Target: YCII-related, from PX clade

Target sequence: MSEEKHLYAIHCLDDQSCGKADGEPRGGSAKRMGNYPAHKEYQAATANPEDPRFINKVSAGPLVDEVDDYMIGSFFLVAATREEAQKFVDNDPFKKEGVWSTISLERYVSVVGVKPHSGNL

Starting nanobody, numbered sequentially along the chain: QVQLVESGGGLVQAEGSLRLSCLVSGDVELILRLGWYRQAPGKQREFVARITSTGRIKYADSVRGRFTISKDNSKKTLYLQMGSLQPEDTAVYYCRLDSFIVYWGQGTQVTVSS

Structure prediction before any mutation:
């Protein structure tokens, strides 16, 4: 079971007790903003197939609120063993530094695909 | 590397109009919001207008009805159409892009003479 590769949905919600970075929502709480450089480096490393921490991220991105697209969490869909998925989320600076207060990891079975949101100019 | 470059500022008489542009260059991983802020001499930077990735628009009360924000995705450009300009609108206007972090342009000066 632990060596079988499946899709895992990783749903992370930010600690709601953190203040916003400024008066306009832009990128999440002050804690998320302060830890983002480390998180970005970790996400780049785990996306690199040559890195020993590599994990196949089928989809990933922030969760946002319904009003101003204020970041309230993170979501990852990974193709991995359960242990690989757990290690991936446990080693993220956002978990280590308490940016995320709620994390769930569940096996996911895809029935219909979704298109990514980009907002590209 | 992401860069924001504003243009279109200048000197204009009261009741005049200007159109500001902000060119977004580089590979941006995520765009949540694009916006305009301004800073008058001796004052704090203040919100003017923003448009979200889904097209929702918000204006500061002081500019609502006079300014129009828009974007052209094919040209990677954010616009601010400013009408009925008053001396109080005199400021440096900054483009802002909200991604995982916030990016700012260097600003363009708008001066409204009475």
């Amino acid at each position: 079971m632990s060596e079988e590769k499946h899709l895992y949905a990783i749903h992370c919600l930010d600690d709601q007790s953190c203040g916003k970075a400024d008066g306009e929502p832009r990128g999440g709480s002050a804690k998320r903003m302060g830890n983002y450089p480390a998180h970005k480096e970790y996400q780049a490393a785990t996306a690199n197939p040559e890195d020993p921490r590599f994990i196949n991220k089928v989809s990933a991105g922030p969760l946002v609120d319904e009003v101003d697209d204020y970041m309230i969490g993170s979501f990852f869909l990974v193709a991995a063993t359960r242990e690989e998925a757990q290690k991936f989320v446990d080693n993220d600076p956002f978990k280590k530094e308490g940016v995320w207060s709620t994390i769930s990891l569940e096996r996911y079975v895809s029935v219909v695909g979704v298109k990514p949101h980009s907002g590209n100019l | 590397q992401v860069q924001l470059v504003e243009s279109g500022g200048g000197l204009v008489q009261a009741e005049g109009s200007l159109r500001l542009s902000c060119l977004v260059s580089g590979d941006v991983e995520l765009i949540l919001r694009l916006g305009w802020y301004r800073q008058a001499p001796g004052k704090q930077r203040e919100f003017v207008a923003r448009i979200t990735s889904t097209g929702r628009i918000k204006y500061a009360d002081s500019v609502r009805g006079r300014f129009t924000i828009s974007k052209d995705n094919s040209k990677k450009t954010l616009y601010l159409q400013m009408g009925s300009l008053q001396p109080e609108d005199t400021a440096v206007y900054y483009c802002r892009l909200d991604s995982f972090i916030v990016y700012w342009g260097q600003g363009t000066q708008v001066t409204v003479s009475s």

All structures and binding effects here are computed estimates that experiments would have to confirm.

## Step 1: E29I/F100W

In the starting nanobody, CDR1 Glu29 grazed target Tyr36, and CDR3 Phe100 rested against target Tyr36, Pro62 and Met71. The double swap gave a poorer predicted binder, so the starting design remained the incumbent. The variant could not be placed reliably on the target, and neither swap could be singled out.

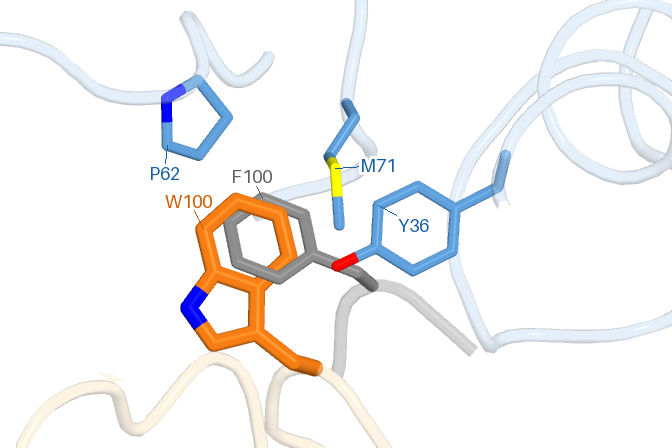
F100W beside target Tyr36, Pro62 and Met71, with the old side chain gray, the new one orange and target residues blue. Throughout, dashed lines are the polar contacts of just the one model drawn; the text counts only contacts that most of the models share.

## Step 2: R96W

Arg96 in CDR3 formed a salt bridge with target Asp22. Predicted affinity decreased with tryptophan, and the swap was dropped. No dependable pose emerged, but removing a positive charge beside an acidic loop was a plausible cause.

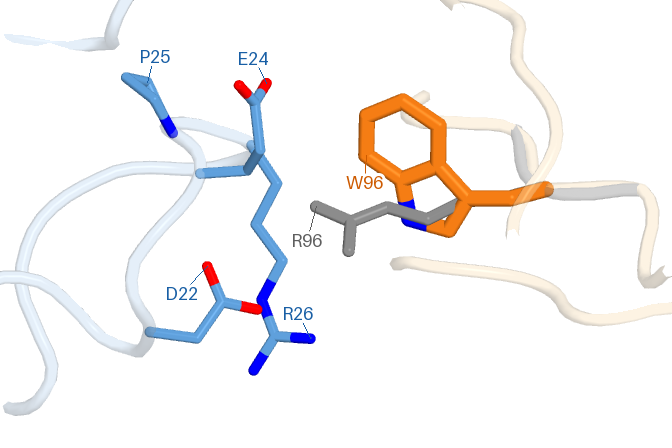
R96W laid onto the earlier design's pose, near target Asp22, Glu24, Pro25 and Arg26.

## Step 3: S53G

CDR2 Ser53 was hydrogen-bonded to target Asp69. Glycine was predicted to be harmless but offered no advantage, and the incumbent stood. Gly53 only brushed Asp69, suggesting that the hydrogen bond contributed little.

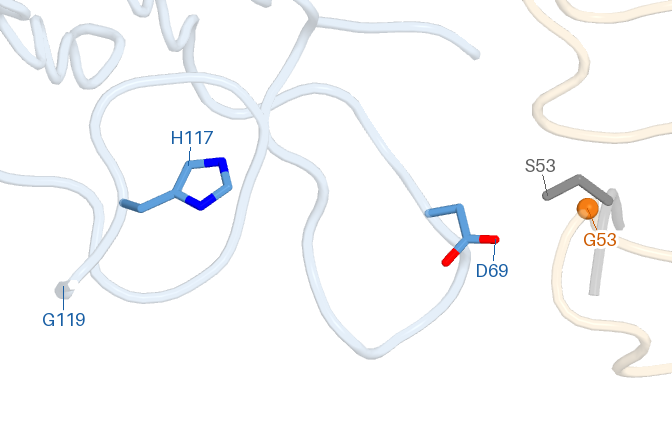
S53G with target Asp69, His117 and Gly119.

## Step 4: K58R

Lys58 in CDR2 had no lasting contact with the target. The arginine variant was a better predicted binder and became the incumbent.

Arg58 lay against target Asp68 and formed a salt bridge with it, probably helped by a broad guanidinium group that pairs well with carboxylates. The pose also shifted: binder Val102 met target Met33, while binder Val24, Ile31 and Leu34 left target Leu121.

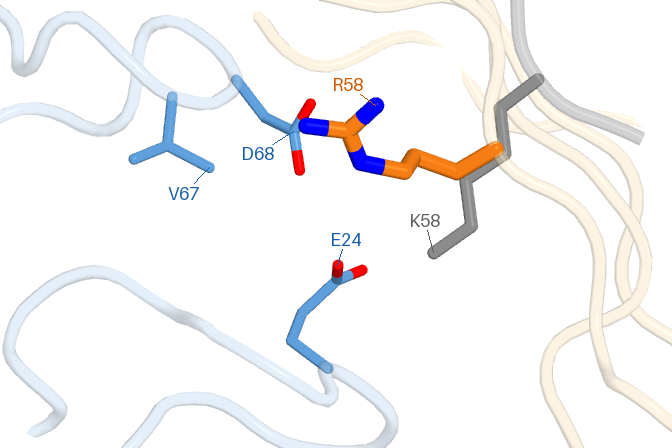
K58R near target Glu24, Val67 and Asp68.

## Step 5: R56Y

CDR2 Arg56 hydrogen-bonded to the backbone of target Glu66 and Val67 and leaned on Val67. Tyrosine brought a large predicted loss and was rejected. The variant had no reliable pose; a rigid ring presumably could not reproduce the backbone bonds of a long, flexible arginine.

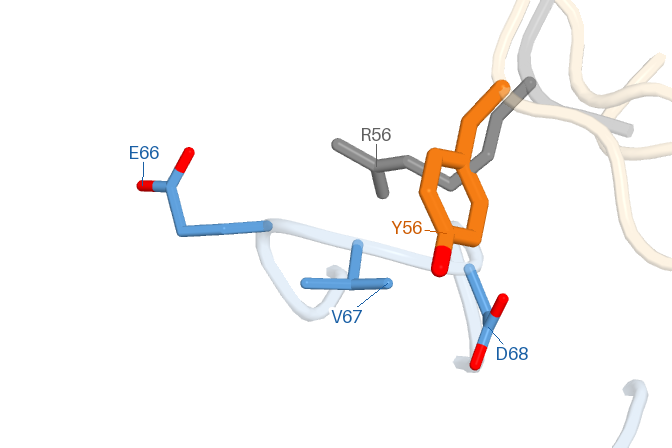
R56Y beside target Glu66, Val67 and Asp68.

## Step 6: S53W/F100Y

Binder Ser53 now only skimmed target Asp69, while binder Phe100 sat against target Tyr36 and Pro62. The pair greatly underperformed the incumbent in silico. No trustworthy placement was found. Crowding by tryptophan or an added hydroxyl at a hydrophobic contact might have been responsible.

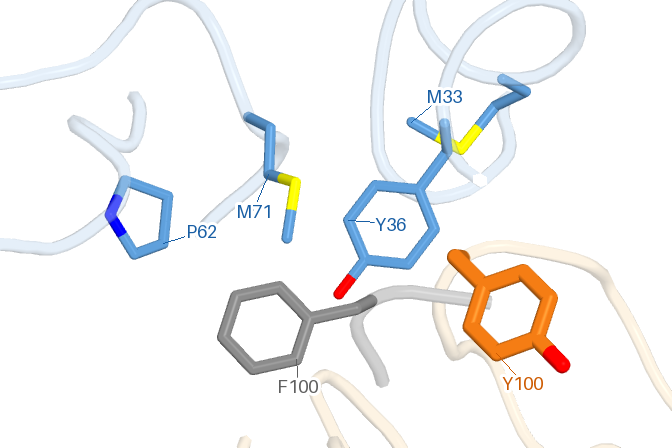
F100Y among target Met33, Tyr36, Pro62 and Met71.

## Step 7: V102I

Val102 in CDR3 rested on target Met33. Isoleucine was predicted to be helpful and was carried forward alongside K58R. Ile102 kept the same partner, so no new contact explained the gain, though its extra carbon may have fitted the nonpolar methionine more snugly.

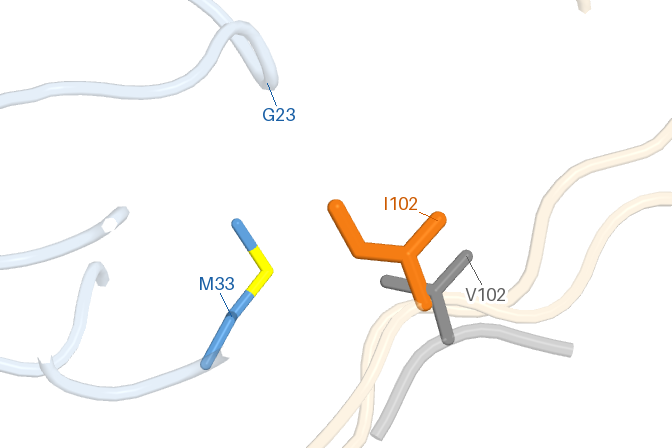
V102I near target Gly23 and Met33.

## Step 8: T52V/T54S

In CDR2, Thr52 lay against target Asp68, and Thr54 grazed target Asp69. Predicted affinity increased, and both swaps entered the incumbent.

Val52 contacted both Asp68 and Asp69, Ser54 stayed marginal, and binder Arg50 gained a hydrogen bond to target Tyr70. Trading a hydroxyl for a methyl at position 52 may have seated CDR2 better, but neither swap was tested alone.

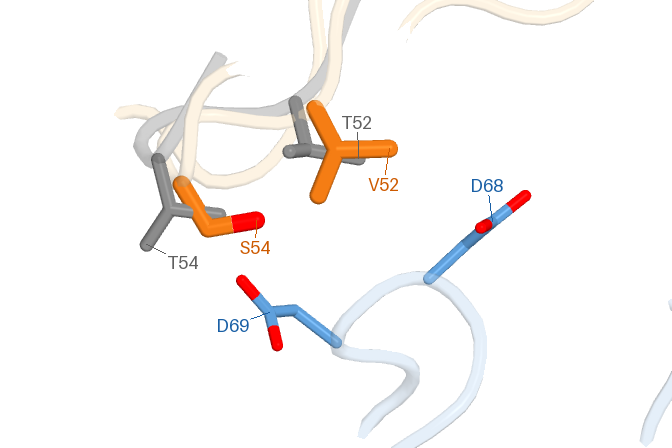
T52V/T54S with target Asp68 and Asp69.

## Step 9: L32M/R50T

CDR1 Leu32 pressed on target Met71, and CDR2 Arg50 made a salt bridge to target Asp68 besides its bond to Tyr70. The variant was a much poorer predicted binder and was discarded.

Met32 only skimmed target Val64, Asp69 and Met71, Thr50 had no stable partner, and binder Arg33 lost its packing against Asp68. New contacts from binder Phe100 to Met71 and binder Ile101 to target Met33 did not compensate. Both the missing charge and the looser packing could have mattered.

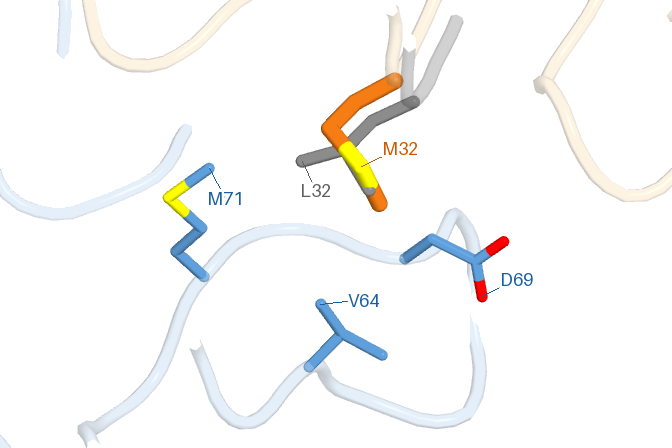
L32M near target Val64, Asp69 and Met71.

## Step 10: R56N

In this incumbent, Arg56 bonded to the backbone of target Val67 and formed a salt bridge with target Asp68. Asparagine was predicted to be harmful, so arginine stayed. Asn56 scarcely reached Val67, and binder Arg50 lost its bond to target Tyr70. The neutral amide probably lacked the necessary length and charge.

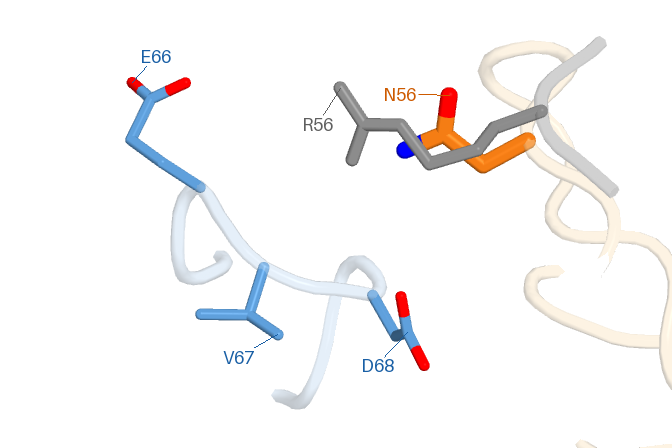
R56N beside target Glu66, Val67 and Asp68.

## Step 11: R50Y/V52H

Binder Arg50 engaged target Asp68 and Tyr70, and binder Val52 lay across target Asp68 and Asp69. A large predicted loss followed, leaving the incumbent in place. With no credible pose, the cause was uncertain: two rings may have crowded the loop just as a salt bridge was removed.

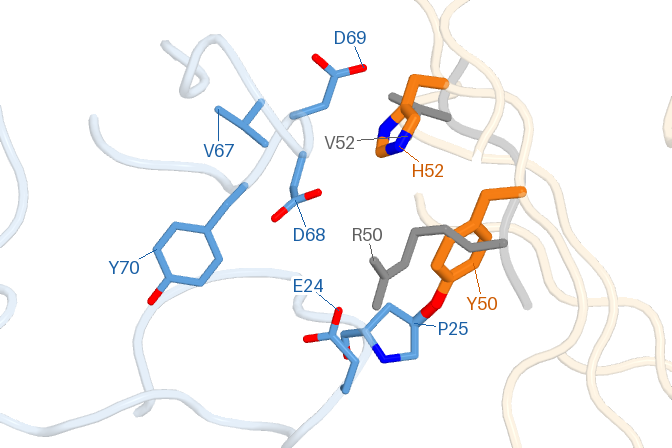
R50Y/V52H with target residues including Asp68, Asp69 and Tyr70.

## Step 12: R96L/I102P

In CDR3, Arg96 by now formed a salt bridge with target Glu24, while Ile102 touched target Glu24 and Met33. Predicted affinity decreased sharply, and neither swap was kept.

Leu96 and Pro102 instead met target Pro25 and Arg26, respectively. Binder Ser53 gained a backbone hydrogen bond with target Asp69, but binder Arg33 stopped packing against target Asp68 and Tyr70, and binder Arg50 lost its Tyr70 bond. The lost charge, proline's backbone constraint or both may have unsettled the wider interface.

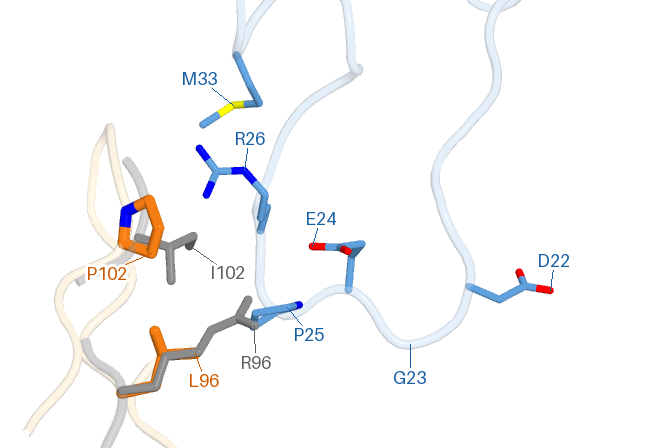
R96L/I102P with target residues including Glu24, Pro25, Arg26 and Met33.

## Step 13: S53G

Ser53 of the incumbent made only glancing contact with target Asp69. Predicted affinity was again essentially unchanged with glycine, and serine was retained. Gly53 made the same faint contact, consistent with a dispensable side chain.

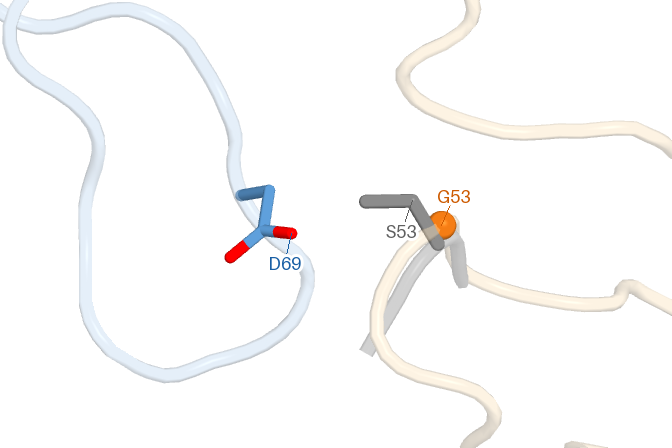
S53G beside target Asp69.

## Step 14: R56Y

Binder Arg56 held the target's Val67 backbone and, unlike in step 5, also paired with target Asp68. The tyrosine variant underperformed in silico and was set aside. This time it could be placed, but Tyr56 merely brushed target Glu66 and Val67, again pointing to the loss of arginine's polar bonds.

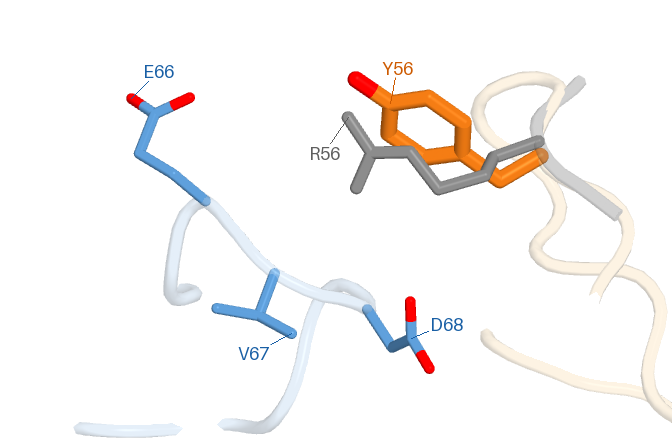
R56Y near target Glu66, Val67 and Asp68.

## Step 15: F100L

The ring of binder Phe100 lay against target Tyr36 and Pro62. Leucine produced a predicted loss and was not adopted. Leu100 kept both partners, but binder Ile102 lost target Met33. A flat phenyl ring may fill this patch and position CDR3 better than a smaller, branched chain.

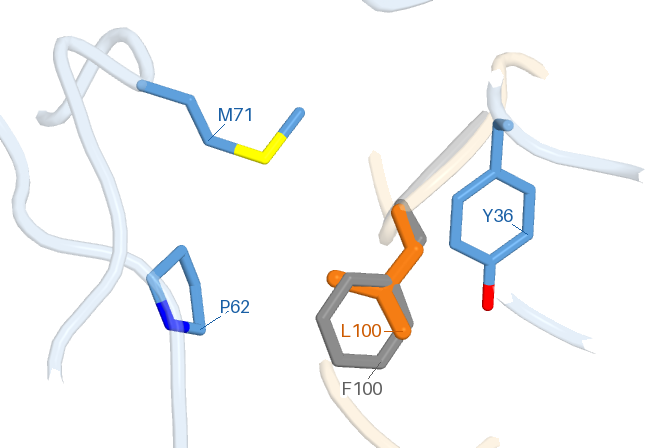
F100L with target Tyr36, Pro62 and Met71.

## Step 16: R33K/I101A

CDR1 Arg33 hydrogen-bonded to the backbone of target Asp68 and Asp69 and lay along Asp68 and Tyr70, while CDR3 Ile101 touched target Tyr36. Together the swaps were predicted to be very harmful and were dropped.

Lys33 held only Asp68, Ala101 still reached Tyr36, and binder Val52 lost Asp69. Binder Leu32 and Arg50 gained packing against target Val64 and Asp68, respectively. Lysine's single amine probably could not span both backbone sites, although the smaller alanine may also have contributed.

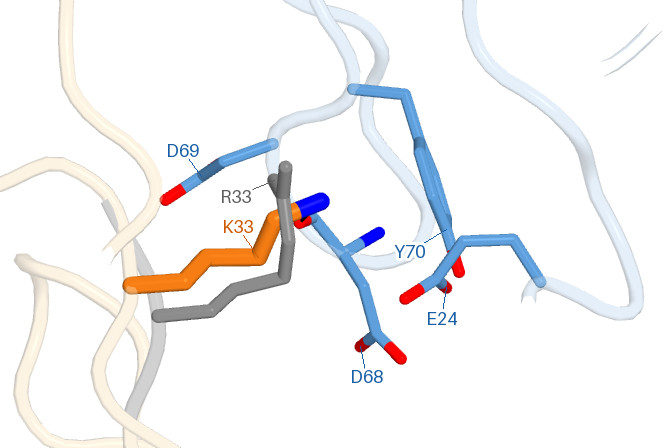
R33K near target Glu24, Asp68, Asp69 and Tyr70.

## Step 17: R33W

Binder Arg33, which contacted the target from Asp68 to Tyr70, was swapped alone. The result was a far poorer predicted binder than the incumbent. It had no convincing pose, likely because a bulky indole could not supply the same backbone hydrogen bonds.

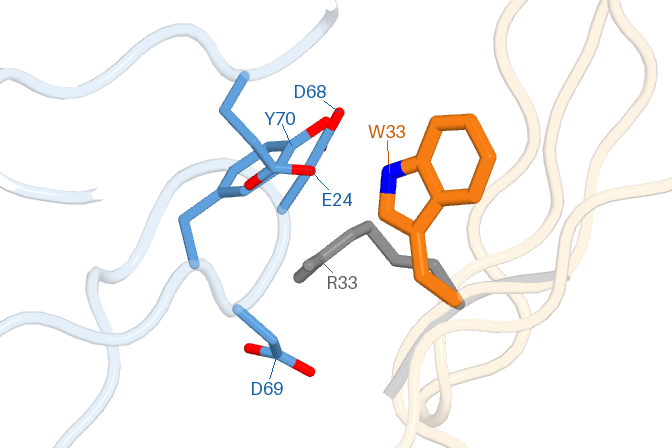
R33W laid onto the earlier design's pose, with target Glu24, Asp68, Asp69 and Tyr70.

## Step 18: E29L

Glu29 in CDR1 made only slight contact with target Tyr36. With leucine, predicted affinity decreased, and glutamate stayed. Leu29 found no consistent partner, and the contacts did not explain the loss.

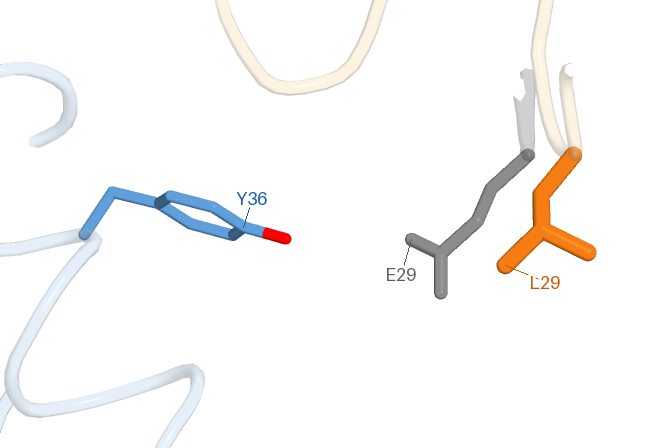
E29L beside target Tyr36.

## The resulting design and what the predictions favored

The best design carried T52V/T54S/K58R/V102I. It far outperformed the starting nanobody in silico, with moderate confidence in its modelled interface.

Final sequence: QVQLVESGGGLVQAEGSLRLSCLVSGDVELILRLGWYRQAPGKQREFVARIVSSGRIRYADSVRGRFTISKDNSKKTLYLQMGSLQPEDTAVYYCRLDSFIIYWGQGTQVTVSS

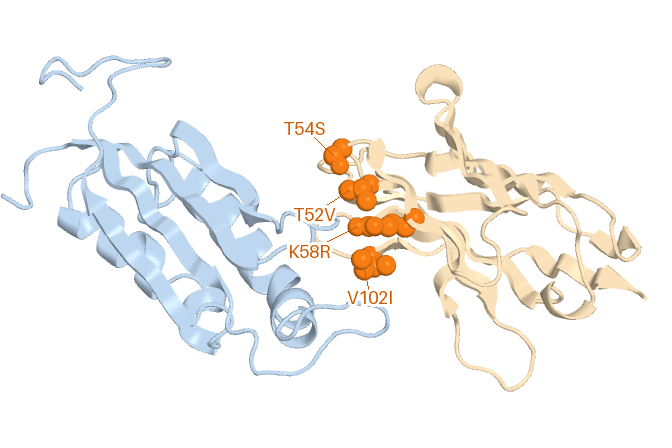
The whole final complex, with the target pale blue, the binder pale orange and side chains that differ from the start as orange spheres.

The predictions favored arginines around the target's acidic loop from Val67 to Tyr70. Binder Arg50, Arg56 and Arg58 converged on target Asp68, while binder Arg33 and Arg56 bonded to the loop's backbone. Binder Arg96 paired with Glu24 in a second target loop. Binder Asp98 sat near that same glutamate, a possible repulsion that went untested.

The favored nonpolar contacts were binder Phe100 on target Tyr36 and Pro62, and binder Ile102 on target Met33. Binder Leu30, Leu32 and Ile101 also covered target Pro62, Met71 and Tyr36, respectively, though their separate contributions were not established. Compact residues suited binder positions 52 to 54, with serine or glycine acceptable at 53.

The predictions argued against replacing the interface arginines with aromatic or shorter side chains, exchanging binder Phe100 for leucine, or making binder position 29 hydrophobic. Larger rings at 100, rings at 52 or 53 and proline at 102 also accompanied predicted losses, but only in paired swaps.